Scientist: The target is a bacterial glycosyltransferase 2-like domain-containing protein: MQSGPYLVSAIVSAYNCERFIRGCLIDLESQTIADRTEIIVVNSGSQQNEEAVVYGFQKKYDNIKYIKTDQRESVYAAWNRGILTATGKYITNANTDDRHAAHAFERMTRVLDTRPDIALVYANLWITETENETWDNFTPVGKFVWKDFDPQTLADACYIGPQPMWRKNLHRKYGYFDVLFDSAGDWEFWLRLSQTEKFLHLNEELGLYLKSPASIEHRDLNLSLIEFKRIKRQYAGRKLRWTK

The starting nanobody, numbered sequentially along its chain, is: QVQLVESGGGSVQAGGSLRLSCAASGYTLSNNAVGWFRQAPGKEREGVAALNSLIGKAYYADSVKGRFTVSLDNAKNTVYLQMNSLKPEDTALYYCAAGEAFPGYHSGLFDLKYWGQGTQVTVSA

Predicted complex (target, then binder):
């Protein structure tokens, strides 16, 4: 099913997230610009039944693409798969366990529409600890207020946050996420872009970040440490082309 | 001056449990990174478990998933490693390490600058 060109393509990587994906999709379909938003769900070998949830939404909404692979793949491979099918002017990733304000996409697209010098926009989030809270009914335990963009400080640590929005055409110039990364592929991609592109921090909260009181995500520690050293080696002392 | 002091090591039979503690002074663990590493005789040091407490994510070696749990007590500025269902292969000198956490959502990278002296864990068959 095809509507006209979209403004935003929201990429949802789904793996063992059946308990979250409904809330994620509700937020995406509740965006003030939902009629200009395509949603691309990439199910990468999930062991749960996210598929049934997505099919239910597809019966009601015509802006959802669903891609399923037989085997598990990294989040970066899943994002690349979604981006390759995306038709929107702007790309954003939508993590299933995080939530969005209804006005989030309108605010972020307004920046990108009015500031052609900005390649990527990122905003703050409230921190929550109870699963499946909503933007209209949540109990904050804190918030992430990210640093304003500075490519030097980005090389020290990644502060772009989990809900950025960027121009799709950047992928023609800079390529895609490096799928060899397990956990730091987003940081590497932002660093790759930031050598020549400018980002903008919106100092307002546009989403909810779920911070589990118990550890719920298990990543390979030793791979994460190797990736950190690799990125620091690659981007340390880098030459930046900025006009600031 | 930053100091990390491990405790709780000892000898235990296979299938048993131990809880390691690491008390930090001169460095606040809350909203930072802290983790556990181990080195068996004749082997390379490996990561066991770590917590990025800034974003609330835990990381584990595949060999310990489901058996070990890392946790942080902010009030005591102390990180713990709960080790259950211990195996002889878990025998090693266990080190605590800490450093700056990074806020990137999918980057669990840690700049672990500070290291303890280690505590011995020995698991008998």
């Amino acid at each position: 099913m095809q509507s006209g060109p979209y403004l935003v393509s929201a990429i949802v990587s789904a793996y063992n997230c059946e308990r979250f994906i409904r809330g994620c999709l509700i937020d995406l379909e509740s965006q003030t610009i939902a009629d200009r938003t395509e949603i691309i769900v990439v199910n990468s070998g999930s062991q749960q039944n996210e598929e049934a949830v997505v099919y239910g939404f597809q019966k009601k909404y015509d802006n959802i693409k669903y891609i399923k692979t037989d085997q598990r793949e990294s989040v970066y491979a899943a994002w690349n798969r979604g981006i390759l099918t995306a038709t929107g002017k702007y790309i954003t990733n939508a993590n299933t366990d995080d939530r969005h304000a209804a006005h989030a996409f309108e605010r972020m697209t307004r920046v990108l529409d009015t500031r052609p010098d900005i390649a990527l926009v990122y905003a703050n989030l409230w921190i929550t600890e109870t699963e499946n809270e909503t933007w209209d009914n949540f109990t904050p335990v804190g918030k992430f207020v990210w640093k304003d963009f500075d490519p030097q400080t980005l090389a020290d640590a990644c502060y772009i946050g989990p809900q950025p929005m960027w121009r799709k055409n950047l992928h023609r110039k800079y390529g895609y996420f490096d799928v060899l990364f397990d956990s730091a592929g987003d940081w590497e991609f932002w660093l790759r872009l930031s050598q020549t592109e400018k980002f903008l921090h919106l100092n307002e909260e546009l989403g909810l970040y779920l911070k589990s009181p118990a550890s719920i995500e298990h990543r390979d520690l030793n791979l994460s440490l190797i990736e950190f050293k690799r990125i620091k080696r690659q981007y340390a002392g880098r030459k930046l082309r900025w006009t600031k | 001056q930053v100091q990390l002091v491990e405790s709780g090591g000892g000898s235990v039979q296979a299938g048993g449990s131990l809880r390691l503690s690491c008390a930090a002074s001169g460095y606040t663990l809350s909203n930072n990174a802290v983790g556990w590493f181990r080195q068996a005789p004749g082997k390379e040091r490996e990561g066991v478990a770590a917590l990025n407490s800034l974003i609330g994510k835990a990381y584990y070696a595949d060999s310990v998933k489901g058996r070990f749990t890392v946790s942080l007590d902010n009030a005591k500025n102390t990180v713990y490693l709960q080790m259950n269902s211990l195996k002889p292969e878990d025998t090693a000198l266990y080190y605590c390490a800490a450093g700056e956490a990074f806020p990137g959502y999918h980057s669990g990278l840690f700049d672990l600058k500070y290291w303890g002296q280690g505590t011995q864990v020995t698991v008998s068959a």

Colleague: All structures and outcomes here are computed, and none has been confirmed by experiment.

Scientist: The first variant changes glycine 56 to lysine in CDR2 and leucine 109 to proline in CDR3. Gly56 grazes the target's Lys211 and Ser212, while Leu109 rests on its Trp187 and Phe228. What happens?

Colleague: Predicted affinity is far lower, so the starting sequence remains the working design. No reliable pose emerges, leaving no contacts to interpret. Lysine might repel the target's Lys211, or proline might distort CDR3.

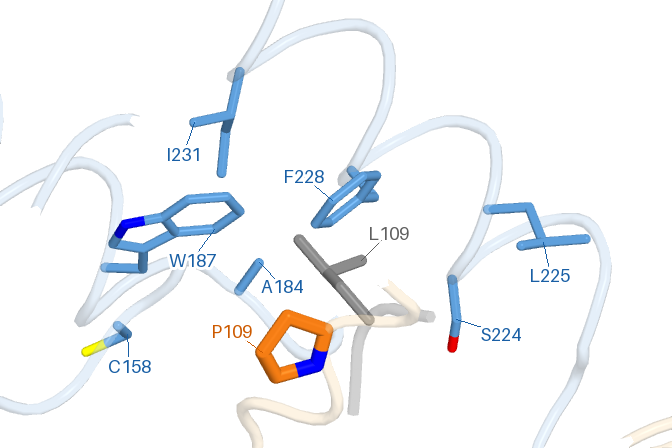
Leucine 109 to proline near the target's Trp187 and Phe228, with old side chains gray, new ones orange and target residues blue. Dashes in these pictures mark polar contacts in a single prediction; a bond that most other predictions lack is treated as absent in the text.

Scientist: What about isoleucine 55 to methionine, proline 103 to phenylalanine and histidine 106 to tyrosine? On the target, Ile55 touches Tyr209, Pro103 meets Trp146, Cys158 and Tyr159, and His106 contacts Val75, Tyr76, Trp79 and Arg219.

Colleague: This is expected to be a stronger binder and becomes the working design. Met55 keeps a backbone hydrogen bond to the target's Tyr209. Phe103 lies against the target's Trp146, Gly161, Pro162 and Tyr209, and Tyr106 against its Val75, Ser183 and Arg219. Larger rings may fill these sites better, though no single edit can take the credit.

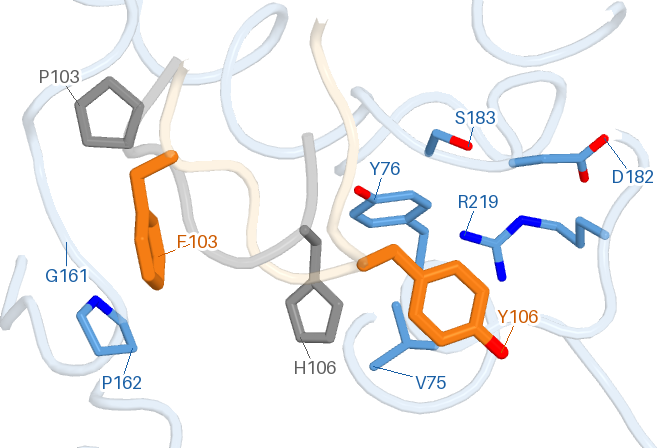
Histidine 106 to tyrosine and proline 103 to phenylalanine, with the target's Val75, Pro162 and Arg219.

Scientist: Phe102, in CDR3, leans on the target's Ala157 and Phe228. How does phenylalanine 102 to valine fare?

Colleague: Predicted affinity is essentially unchanged, and the edit is not kept. Valine reaches both residues and also the target's Cys158, so the ring seems dispensable.

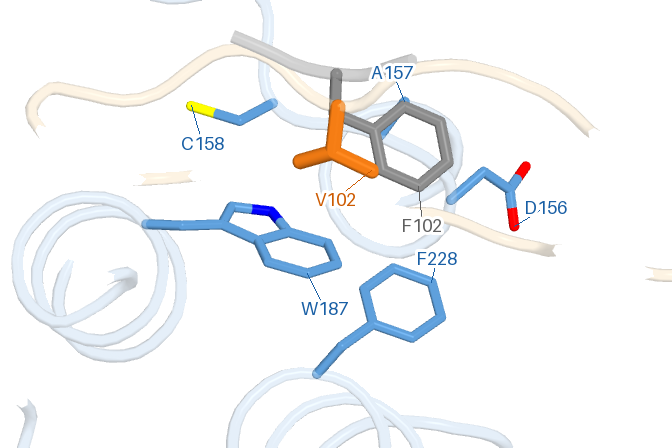
Phenylalanine 102 to valine beside the target's Ala157, Cys158 and Phe228.

Scientist: Take glycine 56 to leucine, tyrosine 106 to aspartate and phenylalanine 110 to tyrosine. Gly56 skims the target's loop around Lys211, Tyr106 touches its Val75, Ser183 and Arg219, and Phe110 sits on its helical Leu225.

Colleague: That variant scores far below the working design. Leu56 meets the target's Lys211, but Asp106 retains only its Ser183, and Tyr110 hardly reaches its Leu225. Lost packing at 106 and 110 is a plausible cause.

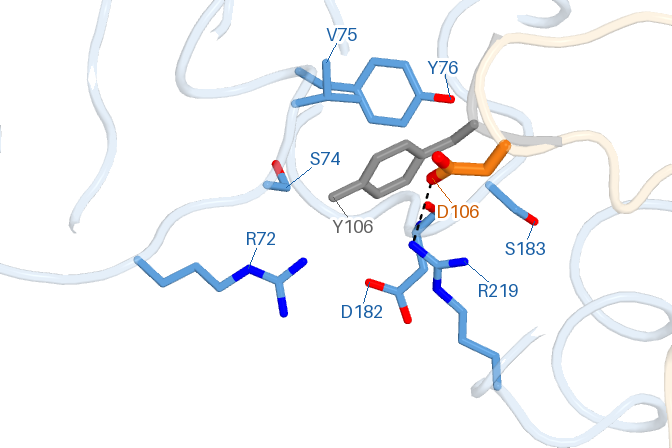
Tyrosine 106 to aspartate among the target's Val75, Ser183 and Arg219.

Scientist: And tyrosine 59 to arginine in CDR2, with aspartate 111 to glutamate in CDR3? Tyr59 lies on the target's Glu217 and Leu221, and Asp111 on its Phe228.

Colleague: The pair is predicted to bind more tightly, and both edits carry forward. Arg59 stretches along the target's Glu217, Arg219, Asp220, Leu221 and Ser224 and hydrogen-bonds to its Ser183. Glu111 forms a salt bridge with the target's Lys232. Longer side chains apparently bring new polar partners within reach.

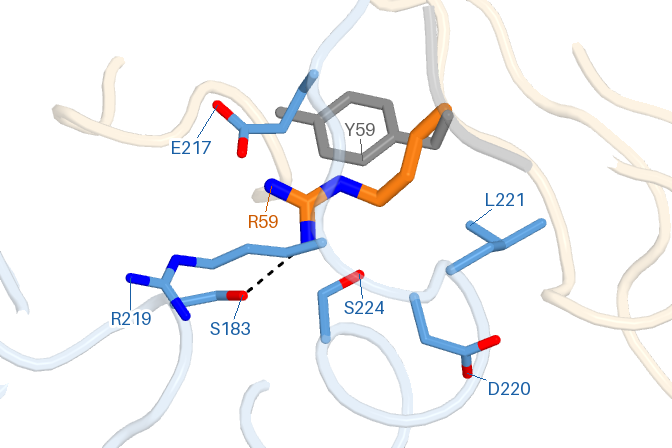
Tyrosine 59 to arginine alongside the target's Ser183, Glu217 and Asp220.

Scientist: Phe102 still rests on the target's Ala157 and Phe228. What does phenylalanine 102 to serine do?

Colleague: It is expected to help, and it joins the working design. Ser102 stays against the target's Ala157 and hydrogen-bonds to the backbone of its Cys158. Nearby, the binder's Glu100 gains a salt bridge to the target's Lys147. Since valine made little difference, the hydroxyl probably matters more than simply shedding the ring.

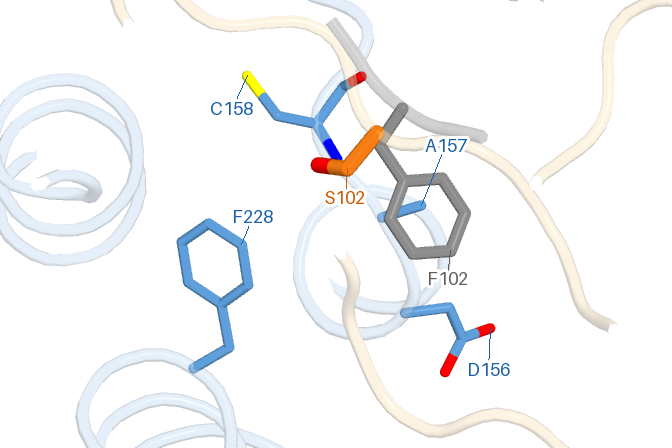
Phenylalanine 102 to serine next to the target's Ala157 and Cys158.

Scientist: Consider serine 102 to threonine with tyrosine 106 to arginine. Ser102 has that bond to the target's Cys158. Tyr106 now bonds to the backbone of the target's Val75 and touches its Tyr76, Ser183, Glu217 and Arg219.

Colleague: This is expected to be a much weaker binder. Thr102 preserves serine's contacts, although the binder's Glu100 loses its salt bridge. Arg106 bonds to the backbone of the target's Asp182, but gives up most of the packing and brings positive charge near its Arg72 and Arg219. That makes arginine the likelier cause.

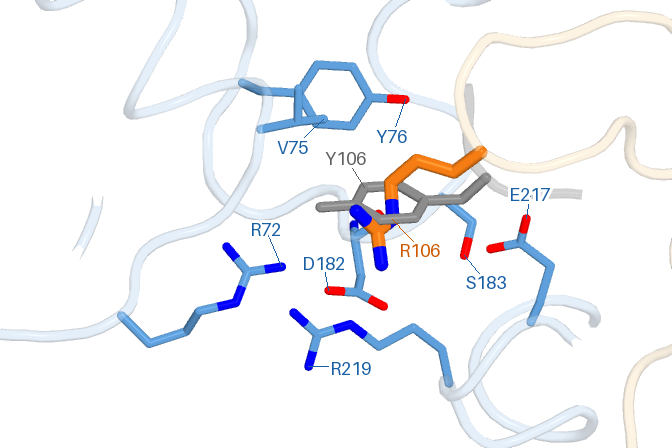
Tyrosine 106 to arginine near the target's Arg72, Asp182 and Arg219.

Scientist: Glu100, in CDR3, pairs with the target's Lys147 and touches its Ala157. What comes of glutamate 100 to glycine?

Colleague: It is expected to hurt badly. Gly100 makes no lasting contact, and the binder's Arg59 loses its hold on the target's Arg219. Besides removing the salt bridge, glycine may make CDR3 too flexible.

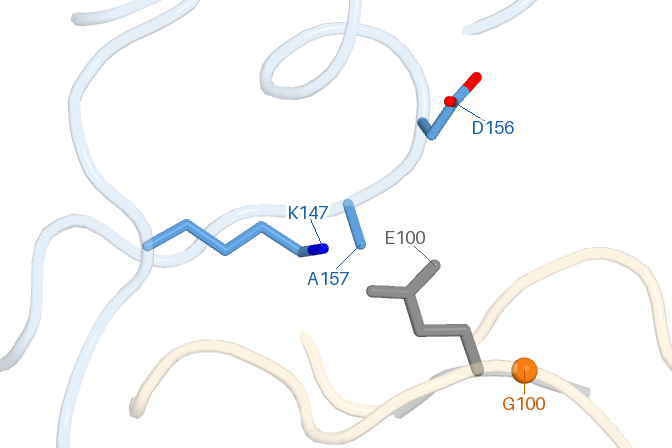
Glutamate 100 to glycine beside the target's Lys147 and Ala157.

Scientist: How about serine 102 to tryptophan and phenylalanine 103 to leucine? Ser102 bonds to the target's Cys158. So does the backbone of Phe103, whose ring sits among the target's Phe144, Trp146, Gly161, Pro162 and Tyr209.

Colleague: Predicted affinity falls sharply. Trp102 touches only the target's Ala157, and Leu103 only its Trp146. The bonds to Cys158 disappear, as does the binder's Glu100 salt bridge. Tryptophan may be too bulky, and leucine too small to replace the ring.

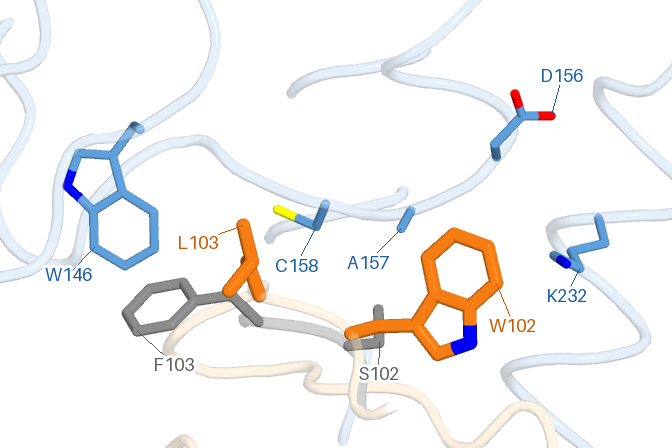
Phenylalanine 103 to leucine and serine 102 to tryptophan near the target's Trp146 and Ala157, with the old binder laid onto the new pose.

Scientist: Suppose we combine serine 102 to tyrosine, phenylalanine 103 to leucine and leucine 109 to isoleucine. Ser102 and Phe103 hold those same sites, while Leu109 now just brushes the target's Ser224 and Phe228.

Colleague: The combination is predicted to bind much more weakly. Tyr102 reaches the target's Phe228, and Ile109 its Ala184, Trp187 and Phe228. But Leu103 misses the target's Phe144 and Tyr209, and the Cys158 bonds and the binder's Glu100 bridge vanish again. The added hydrophobic contact apparently cannot compensate.

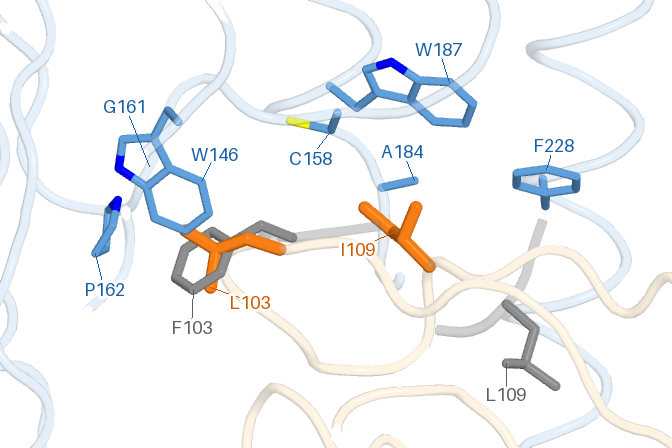
Phenylalanine 103 to leucine and leucine 109 to isoleucine, with the target's Trp146, Trp187 and Phe228.

Scientist: Arg59 hydrogen-bonds to the target's Ser183 and the backbone of its Arg219 and Asp220. What if we reverse that edit, arginine 59 to tyrosine?

Colleague: The reversal scores below the working design. Tyr59 lies on the target's Glu217 and Leu221 without those bonds, and the binder's Tyr106 loses some packing. Because Glu111 stays in place, this supports a contribution from arginine itself, probably through its hydrogen bonds.

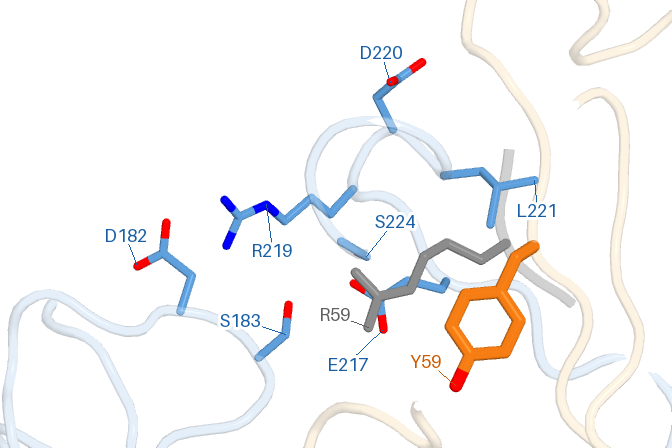
Arginine 59 to tyrosine beside the target's Ser183, Glu217 and Leu221.

Scientist: What of leucine 54 to methionine with phenylalanine 103 to valine? Leu54, in CDR2, touches the target's Phe144, and Phe103 spans the patch from its Trp146 to its Tyr209.

Colleague: Predicted affinity is lower. Met54 still meets the target's Phe144. Val103 keeps the backbone bond to the target's Cys158, but packs only against its Trp146 and Tyr159. Valine is probably too short to cover the patch, although the edits are not tested separately.

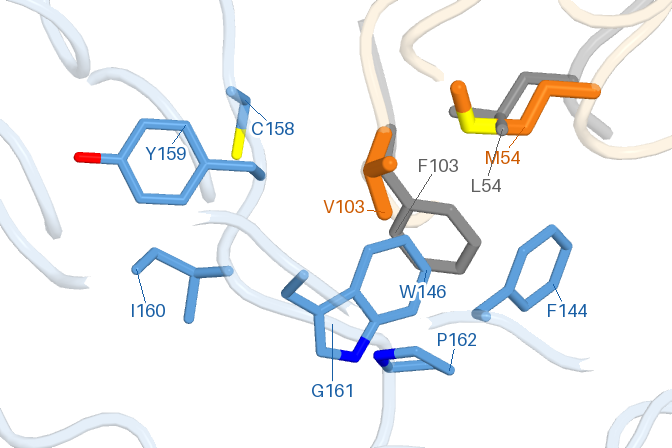
Phenylalanine 103 to valine and leucine 54 to methionine near the target's Phe144, Trp146 and Tyr159.

Scientist: Tyr105, in CDR3, nestles against the target's Val75, Trp79 and Asn95, with a backbone bond to its Asp186. How does tyrosine 105 to asparagine compare?

Colleague: It is expected to be a weaker binder. Asn105 adds hydrogen bonds to the target's Asn93, Asn95 and Pro162 backbone, but leaves its Val75, and the neighbouring binder residue Tyr106 loses contacts. Polar groups must shed water to form such bonds, so they may not repay the loss of a well-packed ring.

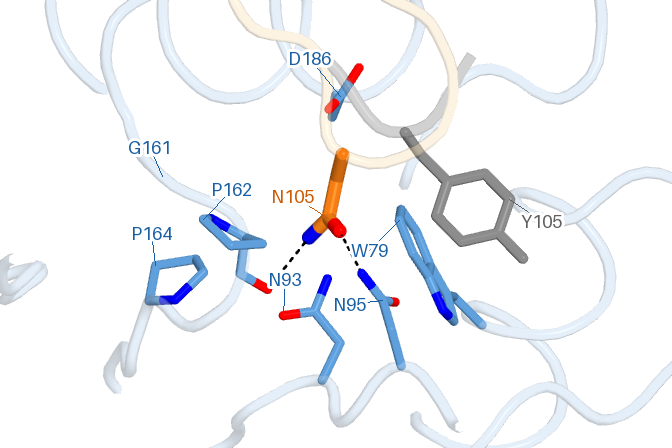
Tyrosine 105 to asparagine among the target's Trp79, Asn93 and Asn95.

Scientist: And tyrosine 106 to methionine on its own? Tyr106 bonds to the target's Val75 backbone and packs against its Tyr76, Ser183, Glu217 and Arg219.

Colleague: That is expected to hurt. Met106 keeps only the target's Ser183. Together with the aspartate and arginine variants, this suggests the site favors a broad ring carrying a hydrogen-bonding group.

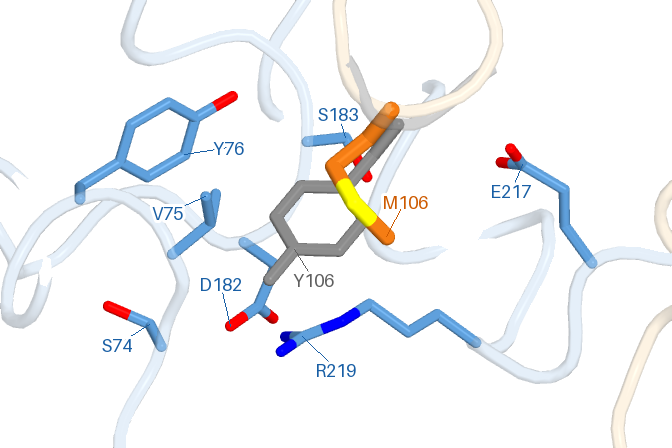
Tyrosine 106 to methionine near the target's Val75, Tyr76 and Ser183.

Scientist: Take glycine 104 to proline and phenylalanine 110 to leucine, both in CDR3. Gly104 only grazes the target's Asp186, and Phe110 now only grazes its Phe228.

Colleague: The variant scores far below the working design. Pro104 meets the target's Ala184 and Phe228, and Leu110 its Ala157, so their own contacts don't explain the drop. Proline may force a different loop shape, which would fit the contacts lost by the binder's Glu100 and Tyr106.

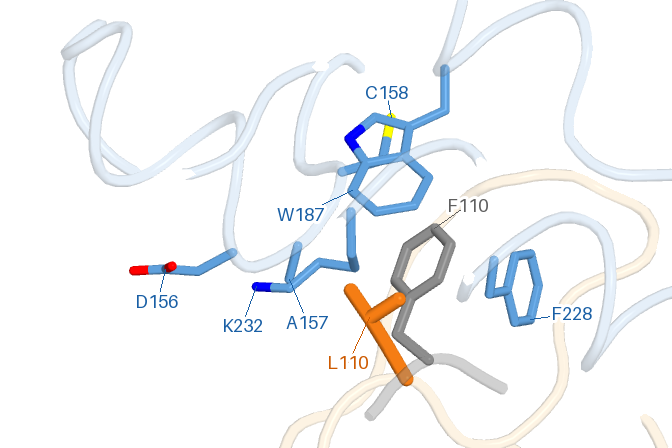
Phenylalanine 110 to leucine near the target's Ala157 and Phe228.

Scientist: What about serine 102 to proline? Ser102 touches the target's Ala157 and bonds to its Cys158 backbone.

Colleague: It is predicted to bind more weakly. Pro102 keeps the Ala157 contact but cannot donate a hydrogen bond, which again points to the hydroxyl. Its rigid backbone may also play a part.

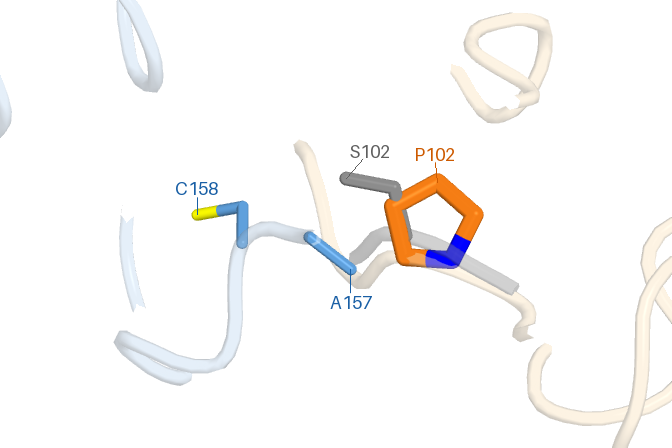
Serine 102 to proline beside the target's Ala157 and Cys158.

Scientist: Which design is best overall?

Colleague: The working design with Met55, Arg59, Ser102, Phe103, Tyr106 and Glu111. It has a confidently modelled interface and far higher predicted affinity than the start: QVQLVESGGGSVQAGGSLRLSCAASGYTLSNNAVGWFRQAPGKEREGVAALNSLMGKARYADSVKGRFTVSLDNAKNTVYLQMNSLKPEDTALYYCAAGEASFGYYSGLFELKYWGQGTQVTVSA

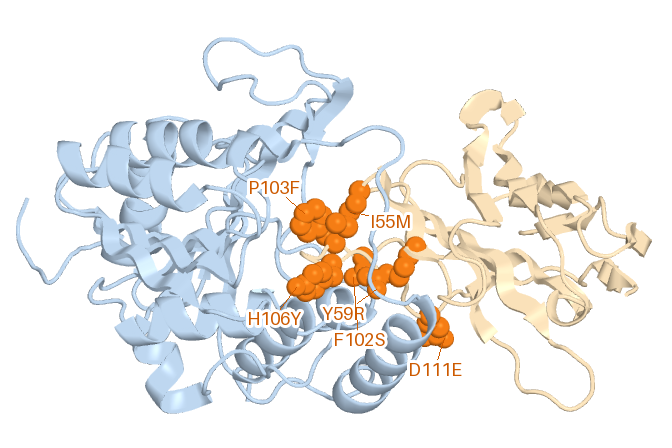
The final complex, with the target pale blue, the binder pale orange and side chains that differ from the start as orange spheres.

Scientist: So what does this target want from a binder?

Colleague: The predictions favor an aromatic core in CDR3: Phe103 against the target's Trp146 and Tyr209, Tyr105 against its Trp79, and Tyr106 between its Val75 and Arg219. Around that core they favor a small hydrogen-bond donor at 102 for the target's Cys158 backbone, glutamate at 100 for its Lys147, and arginine at 59 along its loop from Glu217 to Asp220. Glu111 pairs with the target's Lys232, though its contribution is never isolated, and the binder's framework residues Phe37 and Tyr60 contact the target throughout from start to final design.

They disfavor replacing the core rings with smaller or non-aromatic side chains, removing the side chain at 100, and putting proline at 102. On evidence from combined edits only, they also argue against charge at 106, large rings at 102, proline at 104 or 109, and larger residues at 56.